# Reading a Nanobody Interface on a DUF2147 Domain

## Two sequences and a site

The target is a DUF2147 domain-containing protein from Pirellulaceae, a family of bacteria. The binder is a nanobody, a single antibody domain that meets its target mainly through three loops, CDR1, CDR2 and CDR3.

Target sequence: MVRLAVALACVVTLLGSNAYAEAAPPDLAGKYQCVGTSDAGGKYVGEVIVQKVNKGYRITWVVGKTKYDGIGFVDEDRLSVAWTLNTPKGVAIGVVSYKIKENGTLVGKWTDPSLKGIYDETLVPIVENRLI

Starting binder sequence: QVKLEESGGGLVQAGGSLRLSCAASGSISNIFLMGWFRQAPGKEREFVADIILSDDVTYYADSVKGRFTIYRDNYKNTVYLQMNSLKPEDTAVYYCNARDAVTSQEYWGQGTQVTVSS

Predicted starting complex, target first:
Amino acid sequence: MVRLAVALACVVTLLGSNAYAEAAPPDLAGKYQCVGTSDAGGKYVGEVIVQKVNKGYRITWVVGKTKYDGIGFVDEDRLSVAWTLNTPKGVAIGVVSYKIKENGTLVGKWTDPSLKGIYDETLVPIVENRLI
Amino acid sequence: QVKLEESGGGLVQAGGSLRLSCAASGSISNIFLMGWFRQAPGKEREFVADIILSDDVTYYADSVKGRFTIYRDNYKNTVYLQMNSLKPEDTAVYYCNARDAVTSQEYWGQGTQVTVSS
């Protein structure tokens, strides 16, 4: 009874839990091109900057003349983001959730205040951006 | 500079199929997005389909979903548009488009005519 209680199960569980639970989140900081879809059957391309801030991320999108701002955090393989847009009528809010791919691509789905649909957006990292 | 060469256009009867090809050459190391737009006479150019080259993530206009398929050849800098179940309203000049990830520069082909007879 005592030999089983001291047993490998406690040590294995603790090591698995620590390594499993405390894996560092991926570093997503950098510049990206975004490609997305919208309600009007629209397709857009823009530029995105992701900045690490404390334990989270600040995200800035520029699509045409429009600038969006967001904050997000990583949970496992997802970056969850709340975004805002200043409009003449006030501040619009929305959300986007990205799957983090092994190559650093962020494949996401977003919605806006209308809630009319869920649309796609992909962020593609600019891997040769160091020359800028 | 980037050069885009389209091929595969032509005349086809409604319900038929065509495959368009777009070969990219030149300074293409930072091209991340390639695709197709089309323009019918008297209309604005409209998006058809594109593909993100790093992941093969694809996007389609609603009017072509389920009928058109975009894909690429890993060993060639070539993107294909397989067009099935063609309709007279698909008649247009089809343009290849590519975008550079670093500069955001767009590049366009000269266009290839697709004509679908009823």
């Amino acid at each position: 009874m005592v030999r089983l209680a001291v047993a490998l199960a406690c040590v294995v569980t603790l090591l698995g839990s620590n390594a499993y639970a405390e894996a560092a989140p991926p570093d997503l900081a950098g510049k990206y091109q975004c490609v997305g879809t919208s309600d009007a059957g629209g397709k857009y391309v823009g530029e995105v900057i992701v900045q690490k801030v404390n334990k989270g991320y600040r995200i800035t999108w520029v699509v045409g003349k429009t600038k969006y701002d967001g904050i997000g955090f990583v949970d496992e393989d997802r970056l969850s983001v709340a975004w805002t847009l200043n409009t003449p009528k006030g501040v619009a809010i929305g959300v986007v959730s990205y799957k983090i791919k092994e190559n650093g691509t962020l494949v996401g789905k977003w919605t806006d205040p209308s809630l009319k649909g869920i649309y796609d957006e992909t962020l593609v990292p600019i891997v040769e951006n160091r020359l800028i | 500079q980037v050069k885009l060469e389209e091929s595969g256009g032509g005349l086809v009867q409604a319900g038929g199929s065509l495959r368009l090809s777009c070969a990219a050459s030149g300074s293409i190391s930072n091209i991340f997005l390639m695709g197709w737009f089309r323009q019918a006479p008297g209309k604005e150019r409209e998006f058809v389909a594109d593909i993100i080259l790093s992941d093969d993530v694809t996007y389609y206009a609603d009017s072509v979903k389920g009928r058109f398929t975009i894909y690429r050849d890993n060993y060639k800098n070539t993107v294909y548009l397989q067009m099935n179940s063609l309709k007279p309203e698909d008649t247009a000049v089809y343009y290849c488009n590519a975008r550079d990830a670093v500069t955001s520069q767009e590049y366009w082909g000269q266009g290839t005519q697709v004509t679908v007879s009823s």

Both chains are numbered sequentially, so binder positions do not follow an antibody numbering scheme. Structures and outcomes alike are computed by a structure prediction model, not measured, and whether any of these designs really binds is unknown.

The modelled site lies largely on the target's strands. Its middle is nonpolar, with V35, V45 and V124, and it is bordered by polar and charged residues: Q33, K43, E47, K101 and T105. In the starting design, binder F32 and L33 (CDR1) and I52 (CDR2) cover the valines. D50 and D55 (CDR2) form salt bridges with K43 and K101. Y59, at the end of CDR2, combines ring contacts with hydrogen bonds. In CDR3, R99 lies against V45, the backbone of A101 bonds to Q33, and S104 bonds to Q33 and E47.

Each trial below is compared with the template, the best design so far.

## CDR1 and CDR2 over the central strands

**Trial 1** combines L33I and Y59F. In the template, L33 rests against target V35. Y59 lies over V35 and T37, and its side chain hydrogen-bonds to T122 and to the backbone of V35 and T122. The pair underperforms the template in silico by a wide margin, so the starting design remains the template. The model does not settle on a reliable placement, so no new contacts can be read. A likely factor is that phenylalanine lacks the hydroxyl with which tyrosine makes its hydrogen bonds.

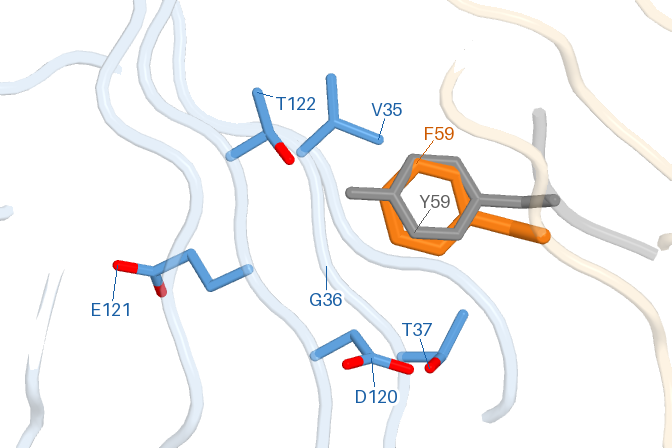
Close-up of Y59F, with the old side chain in gray, the new one in orange and target residues, including V35, T37 and T122, in blue. Throughout, dashed lines are the polar contacts of just the one model drawn; the text goes by what most predictions agree on, which may be fewer bonds.

**Trial 2** combines S29D, F32W and D50Y. S29 (CDR1) has no steady contact with the target. F32 lies against Q33, V35 and V124, while D50 pairs with K43. In silico, the triple replacement falls far short of the template, which is kept. The binder's position is again uncertain. D50Y removes the negative charge facing K43, which probably contributes, though the trial cannot separate the three changes.

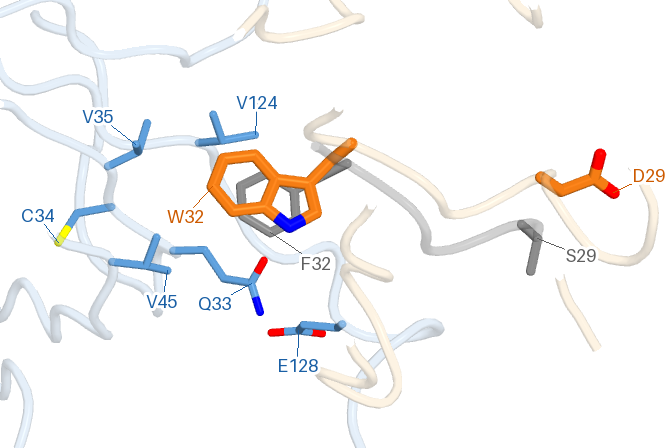
Close-up of F32W and S29D near target residues Q33, V35, V124 and E128.

## CDR3 beside V45 and Q33

**Trial 3** combines V57I in CDR2 with R99F and A101L in CDR3. V57 only grazes V107 and T122, R99 lies against V45, and A101 reaches Q33 through its backbone alone. This combination outperforms the template in silico and becomes the new template. I57 and F99 keep much the same contacts as their predecessors. L101 keeps the backbone bond and adds side-chain contact with Q33, V124 and I126, while Y59 loses its bond to the backbone of V35. The larger nonpolar side chain at 101 plausibly helps by covering more of this nonpolar edge.

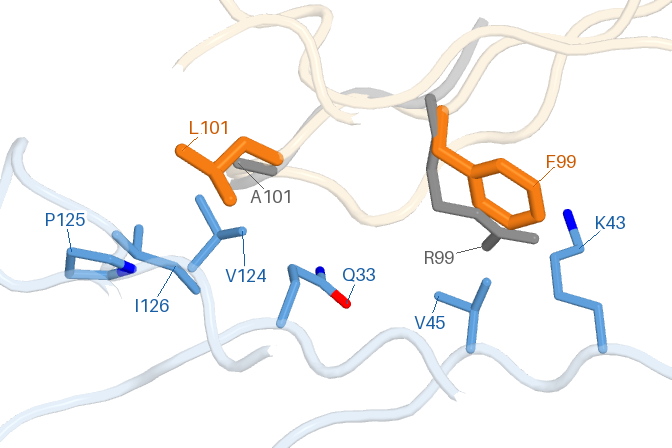
Close-up of A101L and R99F near target residues Q33, V45, V124 and I126.

**Trial 4** combines F99H and Q105R, both in CDR3. F99 sits against V45, and Q105 has no steady contact with the target. The pair outperforms the template in silico by a wide margin and is carried forward. H99 still sits against V45, and R105 still touches nothing steadily. Elsewhere, Y59 gains contact with K43, and the backbone of D100 gains a hydrogen bond to Q33. The direct contacts of the two new residues do not explain so large a gain.

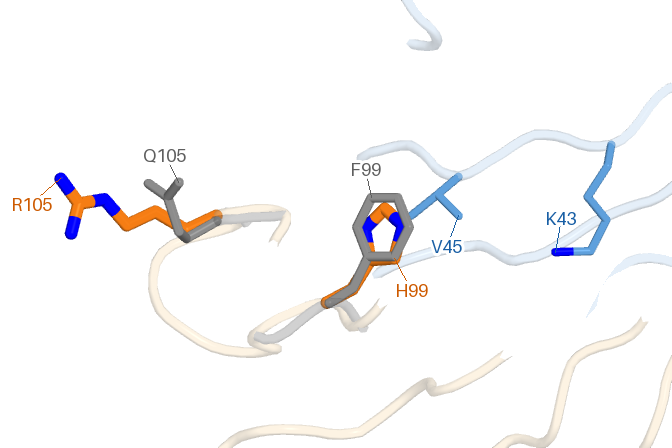
Close-up of F99H and Q105R near target residues K43 and V45.

## From the CDR1 core to the CDR3 edge

**Trial 5** combines F32L, I57V and S104M. F32 covers Q33, V35 and V124; I57 makes only slight contact with T105, V107 and T122; S104 hydrogen-bonds to Q33 and E47. The result underperforms in silico by a wide margin, and the template stands. No dependable pose emerges. One likely problem is S104M, which puts a nonpolar side chain beside polar Q33 and charged E47.

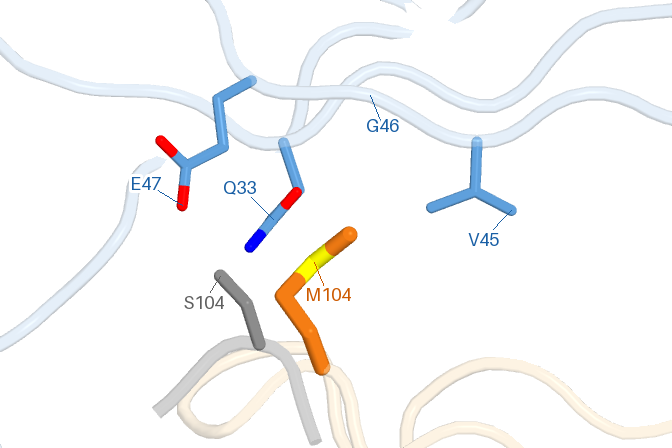
Close-up of S104M near target residues Q33, V45 and E47.

**Trial 6** combines L33T and L101N. L33 rests against V35. L101 touches Q33, V124, I126 and R130, besides its backbone bond to Q33. In silico this version is far behind the template, which does not change. Here the pose can be read: T33 makes only marginal contact with V35 and K43, and N101 keeps Q33 but loses V124, I126 and R130. Both replacements are smaller or more polar than leucine, which probably suits the nonpolar surface less well.

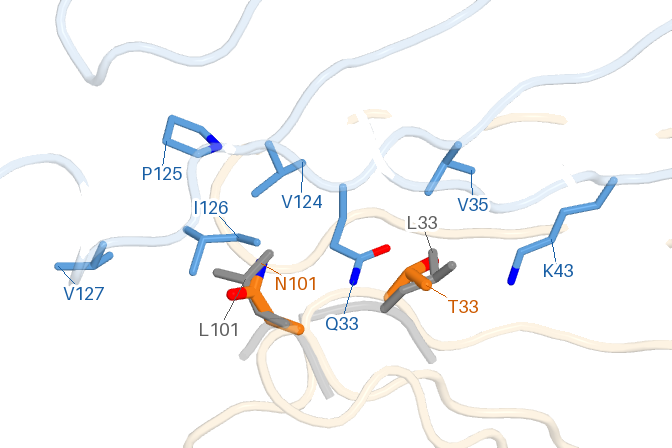
Close-up of L101N and L33T near target residues Q33, V35, V124 and I126.

**Trial 7** combines S29R and L33F. In the template, S29 now pairs backbone to backbone with target L131, and L33 rests against V35. The two replacements together underperform the template in silico by a large margin and are dropped. The model gives no trustworthy arrangement for either new side chain. Phenylalanine is bulkier than leucine and may not fit the space beside V35.

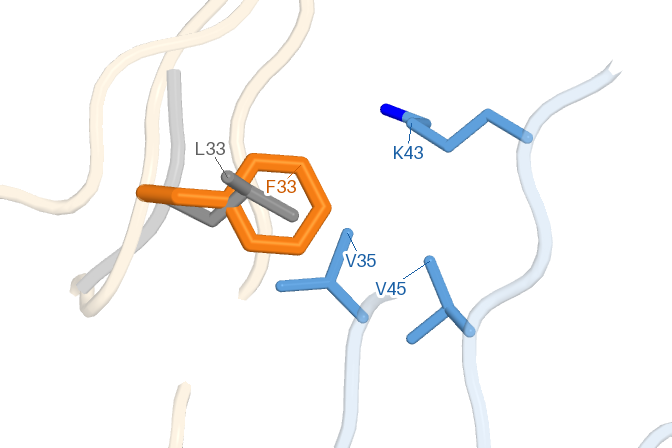
Close-up of L33F near target residues V35, K43 and V45.

**Trial 8** combines N30I and Y59R. The N30 side chain (CDR1) hydrogen-bonds to the backbone of N129. Y59 touches V35, T37, K43 and D120 and bonds to T122. The pair does much worse than the template in silico, and the template is retained. I30 has no steady contact. R59 finds new hydrogen bonds, to T37 and the backbone of G36, but no longer reaches V35 or T122. It also brings a positive charge close to positively charged K43, a likely penalty.

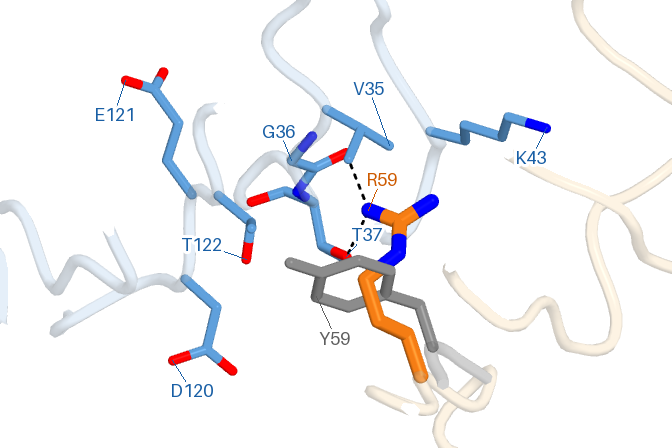
Close-up of Y59R near target residues V35, G36, T37, K43 and T122.

**Trial 9** combines N30R, D50N and Y59F. N30 bonds to the backbone of N129, D50 forms the salt bridge with K43, and Y59 makes the contacts just described. Together they underperform by a wide margin in silico, leaving the template in place. Where the new side chains would sit remains unclear. Asparagine is close to aspartate in size but uncharged, so the loss of the charge pairing with K43 is a reasonable suspect.

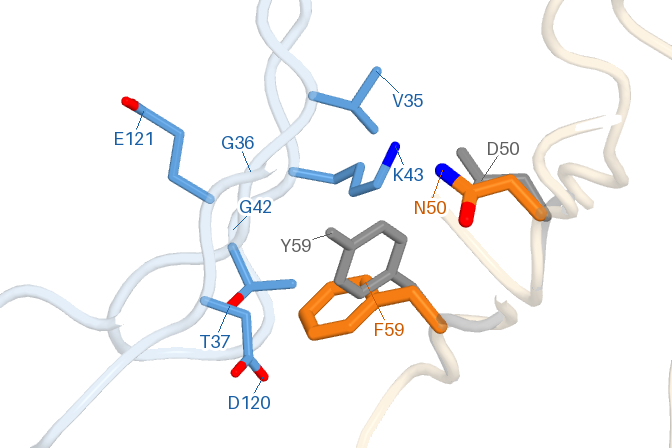
Close-up of Y59F and D50N, laid onto the earlier design's pose, near target residues V35, T37, K43 and D120.

## CDR3 beside V45 again

**Trial 10** combines H99Y and R105Q. H99 lies against V45, and R105 has no steady contact with the target. The template outperforms this pair in silico by a wide margin and is kept. Y99 still lies against V45, and Q105 still touches nothing steadily. However, Y59 loses its contact with K43, and D100 loses its backbone bond to Q33. Those losses accompany the poor result, but the direct contacts at 99 and 105 do not explain it.

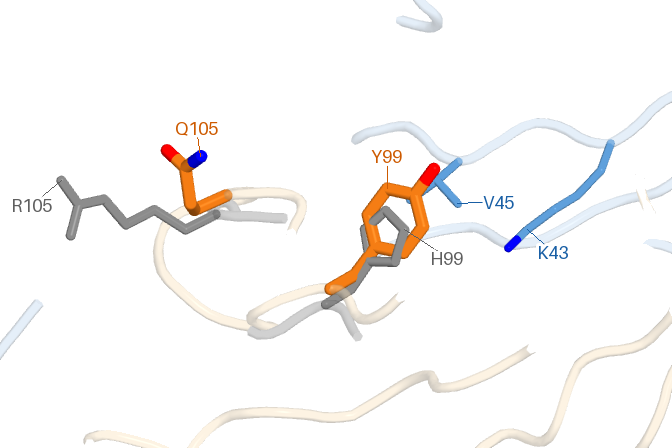
Close-up of H99Y and R105Q near target residues K43 and V45.

## The CDR1 aromatic position

**Trial 11** combines N30S and F32V. N30 bonds through its side chain to the backbone of N129, and F32 covers Q33, V35 and V124. This version underperforms in silico, again by a wide margin, and the template carries on. The predicted placement is too uncertain to interpret. Valine is nonpolar but much smaller than phenylalanine, so it probably covers less of the surface.

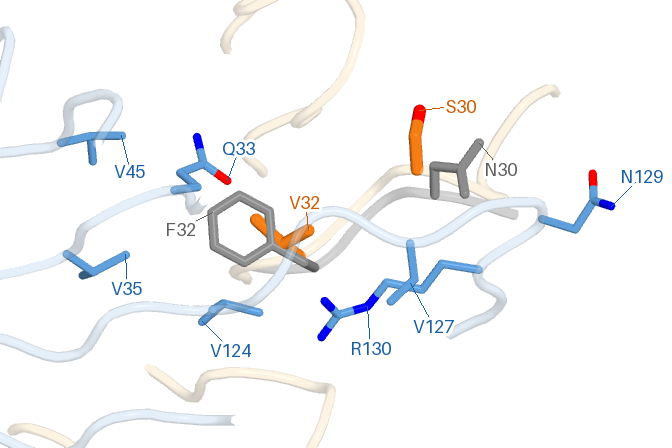
Close-up of F32V and N30S near target residues Q33, V35, V124 and N129.

**Trial 12** combines F32E and L53E. F32 has the same role as before, while L53 (CDR2) has no steady contact with the target. In silico the double replacement lands far below the template, which is unchanged. No firm binding arrangement is predicted. F32E would set a negative charge against V35 and V124, a poor match for nonpolar side chains.

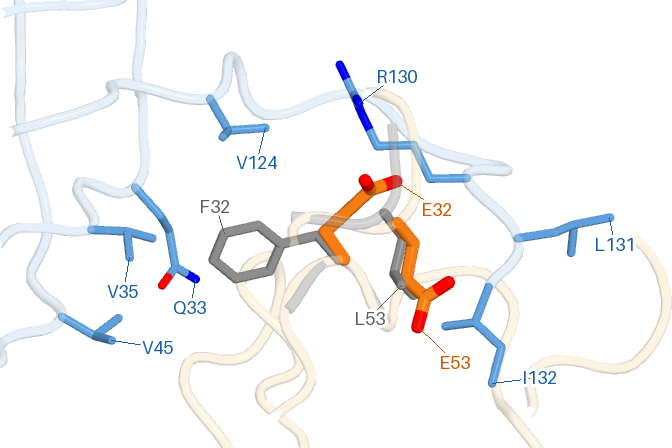
Close-up of F32E and L53E, laid onto the earlier design's pose, near target residues Q33, V35, V124 and R130.

## CDR2 by K101, and its neighbours

**Trial 13** combines D55E and D100Y. D55 forms a salt bridge with K101, hydrogen-bonds to N103 and T105, and lies against T105. D100 contributes a backbone bond to Q33. The pair underperforms the template by a wide margin in silico, so neither replacement is kept. Y100 retains the backbone bond. E55 keeps its bond to N103 and its contact with T105, but loses the salt bridge and the bond to T105. The extra length of glutamate probably disturbs a fit that aspartate achieves with the same charge.

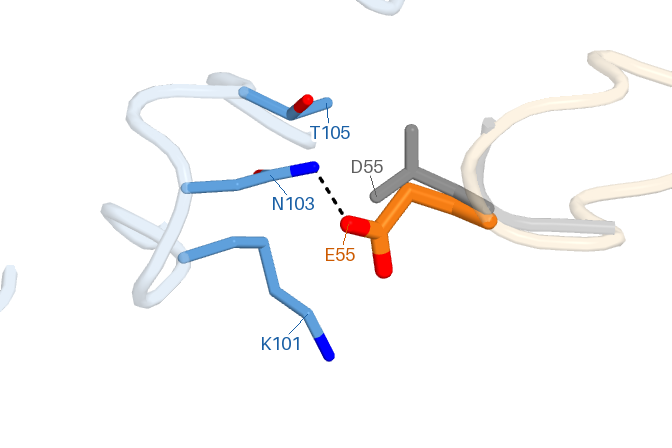
Close-up of D55E near target residues K101, N103 and T105.

**Trial 14** combines S29R, F32R and D50T. S29 pairs with the backbone of L131, F32 covers Q33, V35 and V124, and D50 pairs with K43. Computed performance drops far below the template, which is retained. The model cannot place the variant with confidence. Arginine at 32 would bring a positive charge to a largely nonpolar patch, a likely handicap.

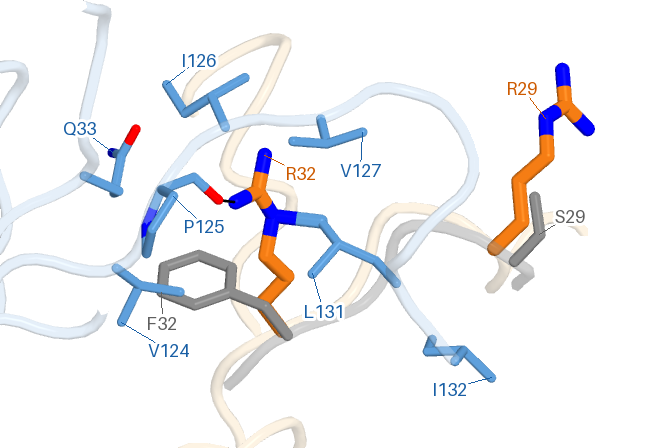
Close-up of F32R and S29R near target residues Q33, V124, I126 and L131.

**Trial 15** combines I31Y, L33N and S104V. I31 (CDR1) makes only passing contact with L131 and I132, L33 rests against V35, and S104 bonds to Q33 and E47. The triple underperforms heavily in silico, and the template holds. Its contacts cannot be assigned reliably. Valine at 104 cannot replace serine's side-chain hydrogen bonds, which may account for part of the loss.

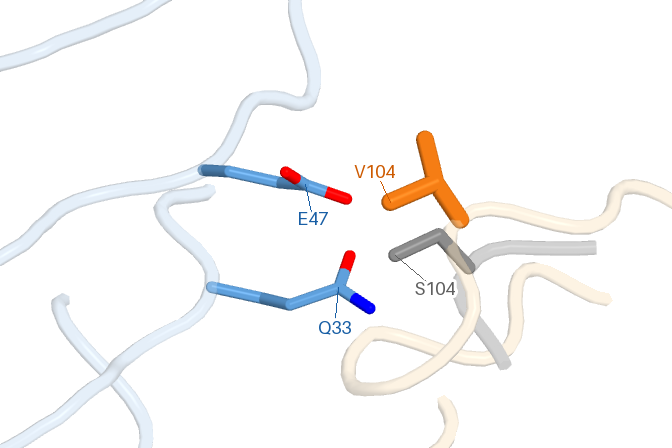
Close-up of S104V, laid onto the earlier design's pose, near target residues Q33 and E47.

**Trial 16** combines F32V and D55S. F32 covers the nonpolar patch, and D55 holds K101, N103 and T105. By a wide margin, the pair underperforms in silico, and the template is kept. No clear pose results. Serine is polar but uncharged, so it cannot form the salt bridge with K101, a probable cost.

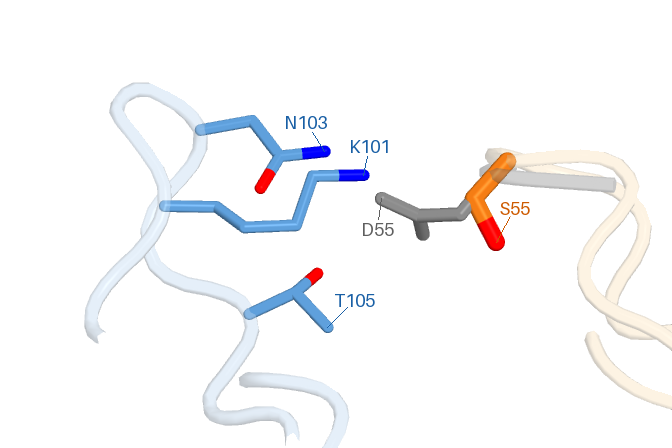
Close-up of D55S, laid onto the earlier design's pose, near target residues K101, N103 and T105.

**Trial 17** combines D55Y, Y59M and S104D. The template residues contact K101, N103 and T105 from position 55; V35, T37, K43, D120 and T122 from 59; and Q33 and E47 from 104. The variant is far weaker than the template in silico and is not carried forward. Its placement is unresolved. S104D would put a negative charge near negatively charged E47, a plausible source of repulsion.

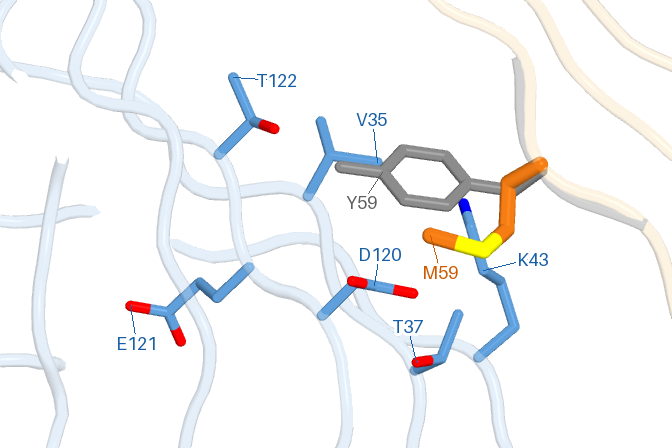
Close-up of Y59M, laid onto the earlier design's pose, near target residues V35, T37, K43 and T122.

**Trial 18** combines S54A, D55P and Y59R. S54 (CDR2) hydrogen-bonds to R130, D55 holds K101, N103 and T105, and Y59 spans V35 to T122. The combination underperforms the template in silico by a wide margin, and the template remains. The model offers no settled position for the new residues. Proline at 55 carries no charge to pair with K101, which probably hurts.

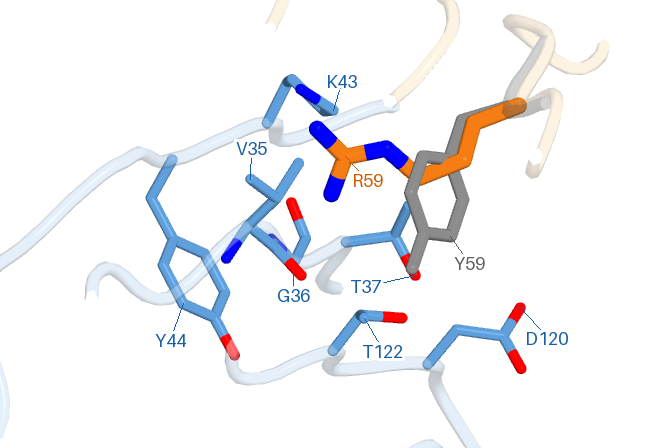
Close-up of Y59R, laid onto the earlier design's pose, near target residues V35, T37, K43 and T122.

## The final complex

The best design is the one from trial 4. It differs from the start by V57I, R99H, A101L and Q105R, and it outperforms the starting design in silico by a wide margin, with a confidently predicted interface.

Final binder sequence: QVKLEESGGGLVQAGGSLRLSCAASGSISNIFLMGWFRQAPGKEREFVADIILSDDITYYADSVKGRFTIYRDNYKNTVYLQMNSLKPEDTAVYYCNAHDLVTSREYWGQGTQVTVSS

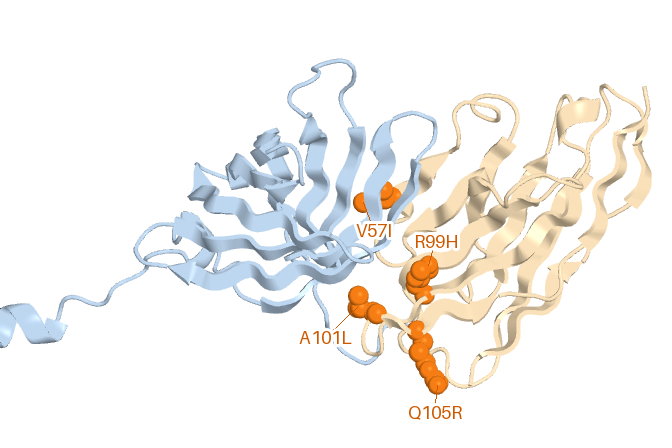
The whole final complex, with the target in pale blue, the binder in pale orange and the side chains that differ from the start as orange spheres.

## What this target wants from a binder

The predictions favor a nonpolar centre with matched polar edges. At 32, phenylalanine suits Q33, V35 and V124; tryptophan, leucine, valine, glutamate and arginine all appear in variants that fare worse. At 33, leucine is favored over isoleucine, threonine, phenylalanine and asparagine. At 101, leucine does better than alanine or asparagine in the combinations tried, consistent with its contacts along V124 and I126.

Around this centre, the predictions favor aspartate at 50 for K43 and at 55 for K101, where even glutamate fares worse. Tyrosine at 59 offers both a ring and a hydroxyl, and no replacement tried there keeps pace. Serine at 104 suits Q33 and E47, and asparagine at 30 suits the backbone of N129. Histidine at 99 with arginine at 105 is favored as a pair, for reasons the contacts do not reveal.

What to avoid follows from the same pattern: charge against the valines, added positive charge near K43, loss of the aspartates, and nonpolar or acidic side chains facing E47. One doubt applies throughout. Every trial changes several residues at once, so these preferences rest on combinations, and single replacements would be needed to confirm each one.